User: The target is an ester cyclase from Alphaproteobacteria.

Target sequence: MSKLEQALADLKAVVRLANDSVQRDGDFDLFERLYAENYIDHTPFGAFAPDREGTRQIYLTFRAAFTGWHAQIHDQIAEGDLVTTRKTYVGTHDGEFLGIAPTGCTIQFAVNDIMRVRDDRISDHWAVADALGLFRQLGVAAP

Starting minibinder: GLEEARKAVQKAKELAKNEEGADEAYSTLIELAKAMGLPKMEKPLKRKQKKLRNPESEEEVAEGMHALKAAISFFQMLIDALSS

Backbone model:
């Protein structure tokens, strides 16, 4: 494997670790080491702050609302210092989510995101998510 | 329509910056939930507002503020999704 291929693989590994260890497993000590202090979410979820603390609260919100919360990563592509991840989030809605009472439904919805990784830390995030699909599965938007 | 819904969300965001605005922020979102036909949001919002009006602890106030911001996030995401 070339030095470039290894460098890109290392970037992908950082992002996969954030999805698996932080978001799925709830390792928020690792979150502190993996996300830069000056991290910016350029597409913040709802009204959450576009900084590291806002992202911590987003992750805590999903983990509290959904049992078995995780991302199924389908593809990762890296170029320069950017990693694109195509994924499906899965979980069972058995806690309150954004004011929506638990439905018991197992949901899945697609997310494509881009993370910038510098010095082995995530510094930026952009995402497009199938939010309407999620809300339809939760019964709070028409099919 | 959607422009009115966006204005309601923005109003709720401003009101929710502090505890003094929280009750009016809840009322704004409750009316938005009614206008959008979302009883699954309207009813929990009414319960949360009622509890925030008579809190038994600082933790209950913090919970009410957190729930308010979470609900604002829901409406923002829904309106953005419907506008695309």
């Amino acid at each position: 494997m070339s030095k470039l291929e290894q460098a890109l693989a290392d970037l992908k590994a950082v992002v996969r670790l954030a999805n698996d260890s932080v978001q799925r497993d709830g390792d928020f000590d690792l979150f502190e080491r993996l996300y830069a202090e000056n991290y910016i979410d350029h597409t913040p979820f709802g009204a959450f702050a576009p900084d590291r603390e806002g992202t911590r609260q987003i992750y805590l919100t999903f983990r509290a609302a959904f049992t078995g919360w995780h991302a199924q990563i389908h593809d990762q592509i890296a170029e320069g210092d950017l990693v694109t991840t195509r994924k499906t989030y899965v979980g069972t809605h058995d806690g309150e989510f954004l004011g929506i009472a638990p439905t018991g439904c197992t949901i899945q919805f697609a997310v494509n995101d881009i993370m910038r990784v510098r010095d082995d830390r995530i510094s930026d995030h952009w995402a497009v998510a199938d939010a309407l699909g999620l809300f339809r599965q939760l019964g709070v938007a028409a099919p | 329509g959607l422009e009115e819904a966006r204005k309601a969300v923005q109003k709720a965001k401003e009101l929710a910056k502090n505890e003094e605005g929280a009750d009016e922020a809840y009322s704004t979102l409750i009316e938005l939930a009614k206008a959008m036909g979302l009883p699954k949001m309207e009813k929990p919002l009414k319960r949360k507002q009622k509890k925030l009006r008579n809190p038994e602890s600082e933790e209950e106030v913090a919970e009410g503020m957190h729930a308010l911001k979470a609900a604002i996030s829901f409406f923002q995401m829904l309106i953005d999704a419907l506008s695309s």

Advisor: The structures and binding effects described here may be plausible, but they are computed, not measured.

User: What happens in the first trial, with L78R in the binder's helix 4?

Advisor: The replacement is predicted to be damaging, so the start remains the working design. Leu78 rests against the target's Phe135, whereas the arginine variant has no reliable bound position. A charge probably sits poorly beside that hydrophobic ring.

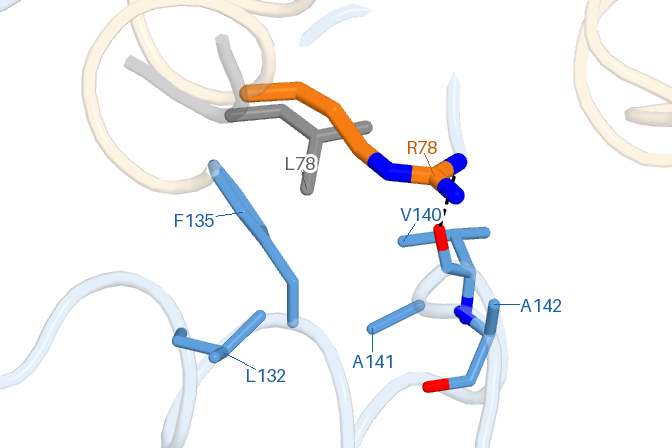
L78R, with the old side chain in gray, the new one in orange, and target residues including Leu132, Phe135 and Val140 in blue. Each close-up shows one of several predicted models, with close polar atoms joined by dashes; the description keeps to bonds found in a majority of the models.

User: What about L38W, in a loop, together with S73I in helix 4?

Advisor: The pair underperforms in silico and is dropped. Leu38 touches the target's Val140, while Ser73 meets target Gly46 and Phe48 and hydrogen-bonds to the Ala47 backbone. Isoleucine's side chain cannot make that bond, but the variant's placement is uncertain, and neither replacement can be blamed alone.

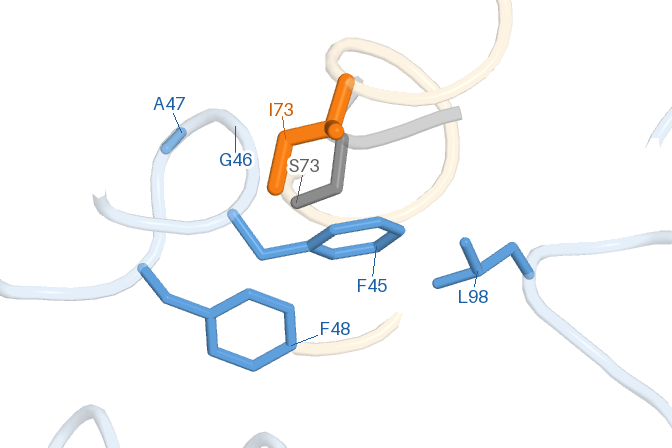
S73I beside target Gly46, Ala47 and Phe48.

User: How does M77A, also in helix 4, fare?

Advisor: The modelled interaction gets much stronger, and M77A enters the working design. Methionine lies against the target's Phe45, Gly46 and Phe135. Alanine keeps both phenylalanine contacts, and the binder's Ala81 now reaches target Ala131. The smaller side chain may let the helix settle closer.

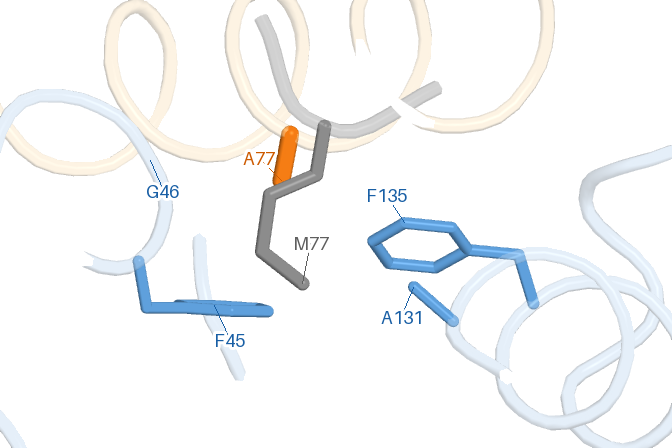
M77A among target Phe45, Gly46, Ala131 and Phe135.

User: What does L78I do?

Advisor: Predicted affinity is lower, so leucine stays. Both side chains touch the target's Phe135, so the contacts don't explain the loss. Isoleucine branches nearer the backbone, which may suit this helical position less well.

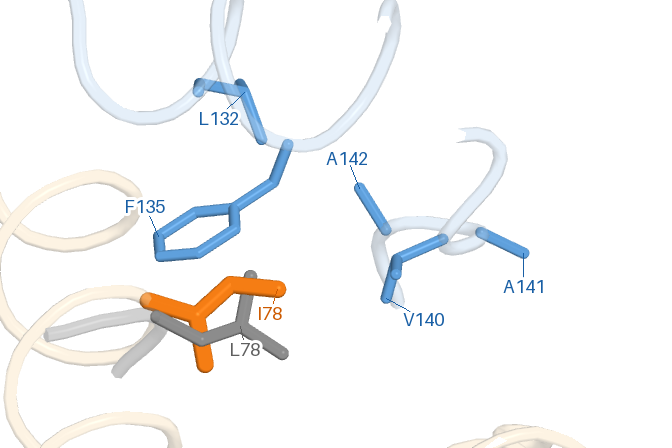
L78I near target Leu132, Phe135 and Val140.

User: And A70M, earlier in the same helix?

Advisor: It is predicted to boost binding and is carried forward. Alanine touches only the target's Leu98, while methionine reaches Phe48 as well. Its long, flexible, nonpolar side chain appears to bridge two target loops.

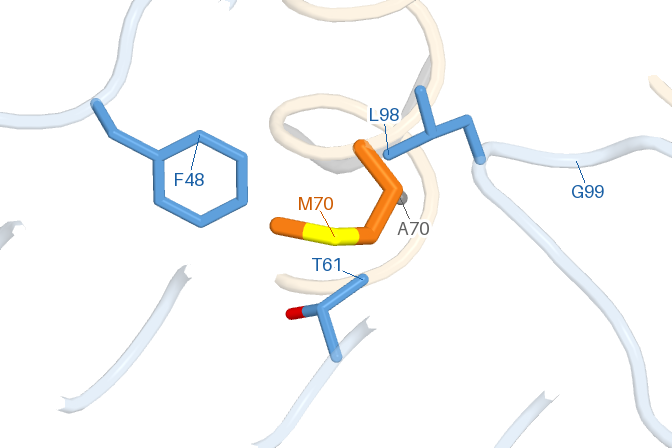
A70M with target Phe48, Thr61, Leu98 and Gly99.

User: How does the L38Q trial turn out?

Advisor: Predicted affinity is about the same, and the working design keeps Leu38. Leucine by now only grazes the target's Val140, whereas glutamine hydrogen-bonds to the backbone of target Ala141. The binder's Leu82 gains contact with target Pro143, but its Lys40 leaves Val140, so the changes may cancel.

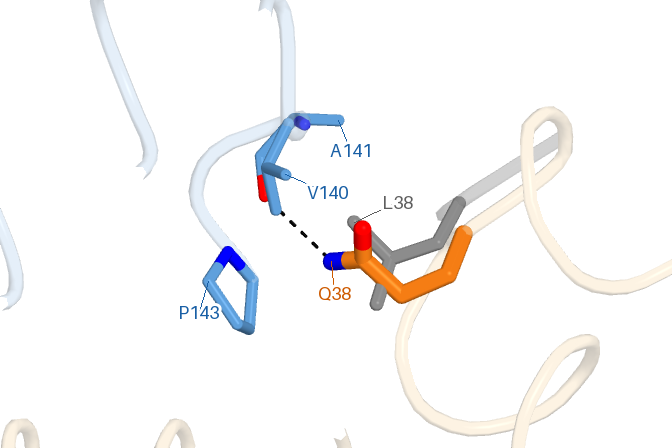
L38Q beside target Val140, Ala141 and Pro143.

User: Suppose K13E, in helix 1, comes with L78F?

Advisor: The pair is predicted to be tolerated, with no real gain, and is not kept. Either residue at position 13 just brushes the target's Ala47. Phe78 retains target Phe135 and adds Ala141, while the binder's Lys40 shifts from target Val140 to Gly139. There seems to be room for an aromatic ring at 78.

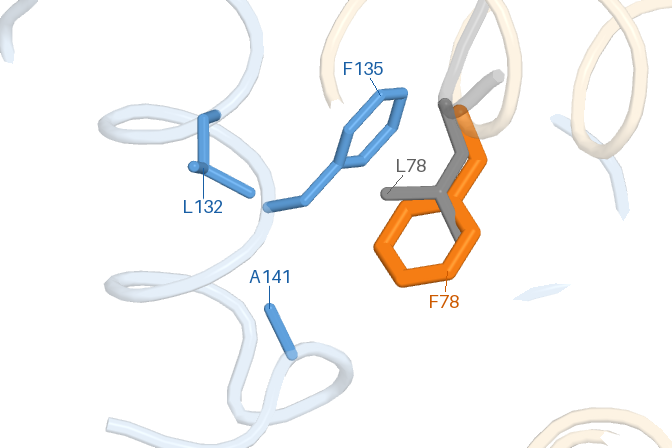
L78F with target Leu132, Phe135 and Ala141.

User: What about L29A in helix 2 with P55A in a loop?

Advisor: The modelled interaction holds steady, and neither is adopted. These positions make no lasting contact with the target before or after, which probably explains the result. The binder's Lys13 settles against target Ala47 without evident benefit.

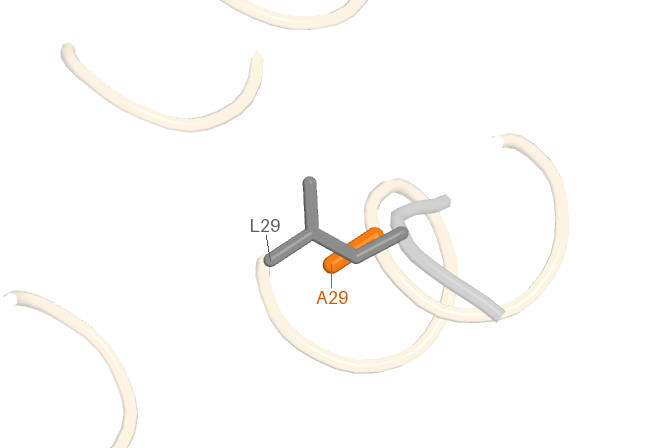
L29A, with no target residue close enough to be drawn.

User: And S84Q, at the binder's C-terminus?

Advisor: Predicted binding is essentially unchanged, so serine stays. It has no stable partner on the target, and the longer glutamine only skims target Ala129, apparently too lightly to matter.

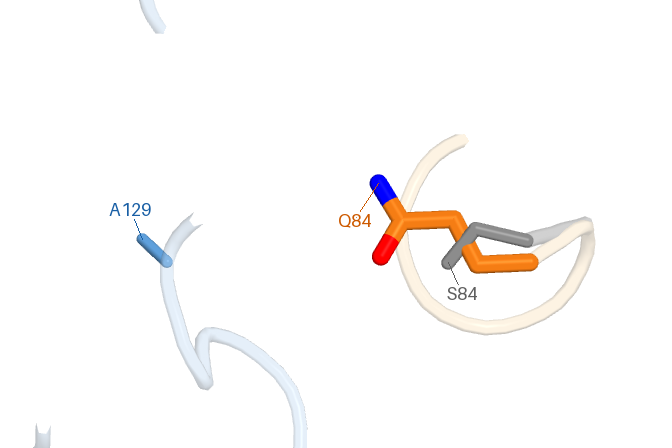
S84Q near target Ala129.

User: What is the effect of F74E in helix 4?

Advisor: Predicted affinity is far lower, and Phe74 is retained. Its ring sits among the target's Leu98, Ile100, Phe135 and Val140, while the glutamate variant cannot be placed with confidence. Burying a carboxylate in that hydrophobic cluster would probably be costly, on top of losing the ring's packing.

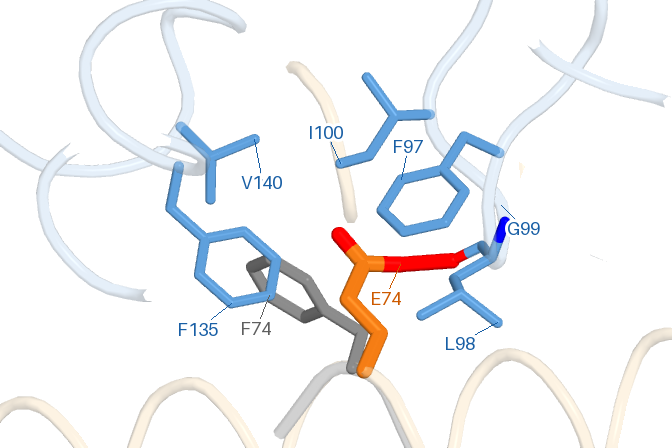
F74E among target Leu98, Ile100, Phe135 and Val140.

User: What if L38Q is paired with P44Y, in helix 3?

Advisor: This pair outperforms the working design in silico, and both replacements are kept. Pro44 hardly reaches the target's Gly99, but tyrosine lies against Gly99 and Glu96 and hydrogen-bonds to the latter. Gln38 trades a faint touch on target Val140 for packing and a backbone hydrogen bond at Ala141. The binder's Leu78 and Leu82 gain target Pro143, its Lys13 gains Ala47, and its Lys40 loses Val140. Since L38Q alone is neutral, the gain likely comes from Tyr44 or from the combination.

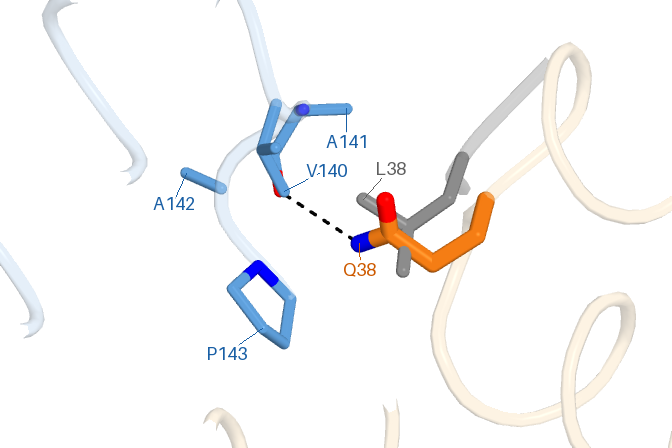
L38Q with target Val140, Ala141, Ala142 and Pro143.

User: How do Y44F and S73N do together?

Advisor: They perform about as well as the working design in silico, and are set aside. Phe44 still lies against target Glu96 and Gly99 but lacks the hydrogen bond. Asn73 bonds to the backbones of target Ala47 and Phe48, where serine bonds only to Ala47. The binder's Leu78 also loses target Pro143. Gains and losses may balance, or each may matter little.

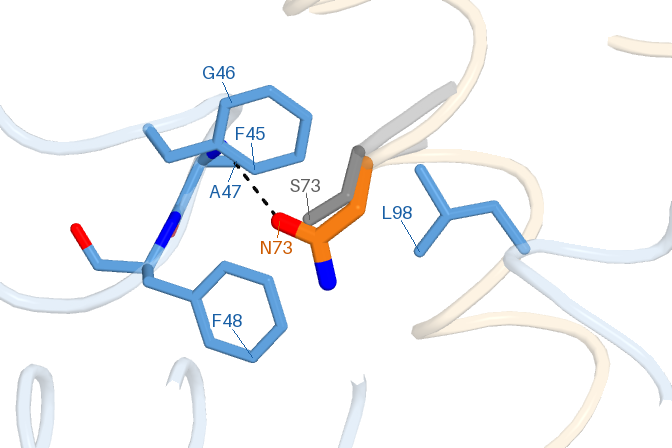
S73N beside target Gly46, Ala47 and Phe48.

User: What does K13V do?

Advisor: It is predicted to be tolerated but brings no advantage, so Lys13 remains. Valine gives up lysine's contact with the target's Ala47, suggesting that this contact contributes little.

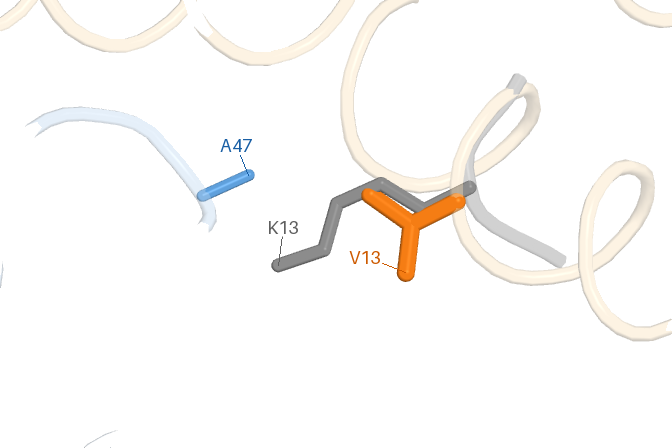
K13V near target Ala47.

User: And G64L with I72V, both in helix 4?

Advisor: Predicted affinity stays level, and the working design is unchanged. Position 64 has no persistent target contact as glycine or leucine, and both residues at 72 merely graze the target's Ala47. Both positions seem peripheral.

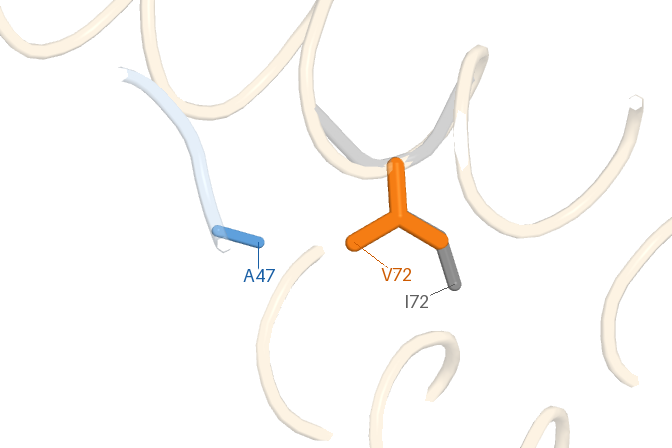
I72V near target Ala47.

User: What comes of K40E and Y44R in helix 3?

Advisor: The modelled interaction is about equally strong, and neither is carried forward. Position 40 has no steady target contact with either charge. Arg44 replaces tyrosine's hydrogen bond to target Glu96 with a salt bridge, and bonds to the backbone of target Gly99. It looks like another way to engage the same loop.

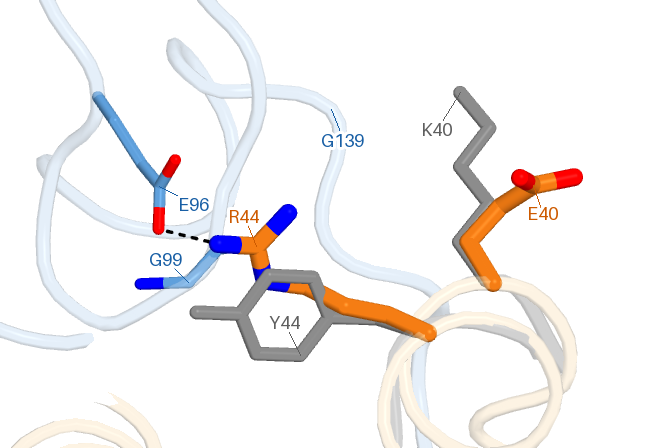
Y44R and K40E with target Glu96, Gly99 and Gly139.

User: How about Q76D with L82E in helix 4?

Advisor: Together they are predicted to diminish binding, and are dropped. Asp76 keeps glutamine's contact with target Gly46 but loses Ala47, and Glu82 loses leucine's contacts with target Leu132 and Pro143. The binder's Lys69 and Ile72 gain contacts around target Ala47, but its Gln38 loses the hydrogen bond, and its Ser73 and Phe74 part from target Phe48 and Leu98, respectively. A charge facing a nonpolar patch is a plausible cause, though the trial doesn't separate the replacements.

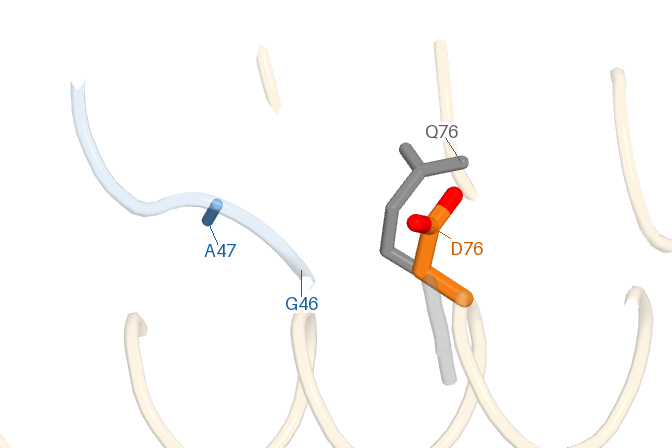
Q76D beside target Gly46 and Ala47.

User: What happens with A77F?

Advisor: The modelled interaction gets weaker, so Ala77 stays. Phenylalanine keeps the target's Phe45 and Phe135 and adds Ala131 and Leu134. However, the binder's Ser73 loses target Phe48 and its Gln76 loses Ala47, as its Lys69 and Ile72 pick up those partners. As with methionine, bulk here may keep the helix from seating well.

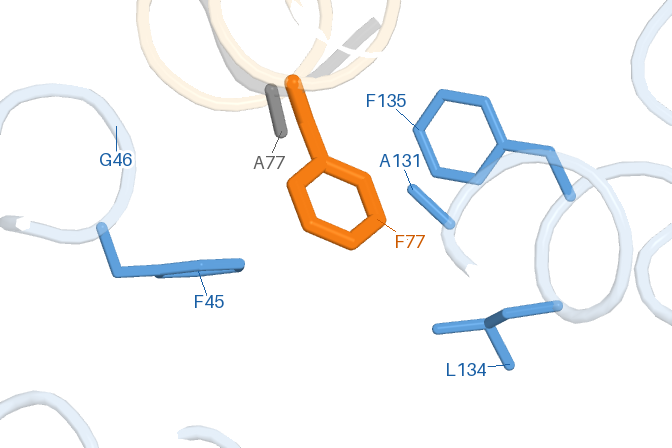
A77F among target Phe45, Ala131, Leu134 and Phe135.

User: Which design ranks highest overall?

Advisor: The working design carrying L38Q, P44Y, A70M and M77A does. Its predicted affinity is far higher than the start's, and its interface is modelled with confidence.

Final sequence: GLEEARKAVQKAKELAKNEEGADEAYSTLIELAKAMGQPKMEKYLKRKQKKLRNPESEEEVAEGMHALKMAISFFQALIDALSS

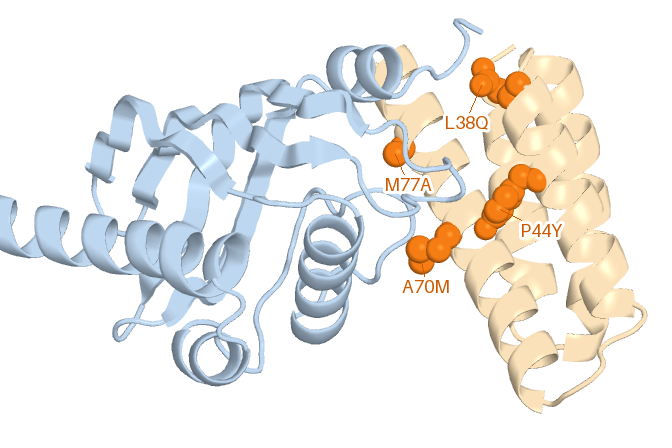
The final complex, with the target pale blue, the binder pale orange and the side chains that differ from the start as orange spheres.

User: What does this target want from a binder?

Advisor: The predictions favor a largely hydrophobic face on helix 4, with side chains sized to fit. That means aromatic Phe74 in the target's hydrophobic cluster, small Ala77 against target Phe45 and Phe135, and long Met70 spanning target Phe48 and Leu98. The binder's Leu78, Ala81 and Leu82 extend this face toward target Leu132 and Pro143.

Around it, they favor side chains that reach the target's loops. Serine or asparagine at binder position 73 and glutamine at 38 can hydrogen-bond to the target's backbone. A large residue at 44 meets target Glu96 and Gly99, with phenylalanine and arginine matching tyrosine in paired trials. Binder positions 13, 29, 40, 55, 64, 72 and 84 appear indifferent to the replacements tried.

The predictions argue against glutamate at 74, arginine or isoleucine at 78, and bulk at 77, even when it adds contacts. They also disfavor L38W with S73I and Q76D with L82E, each judged only as a pair.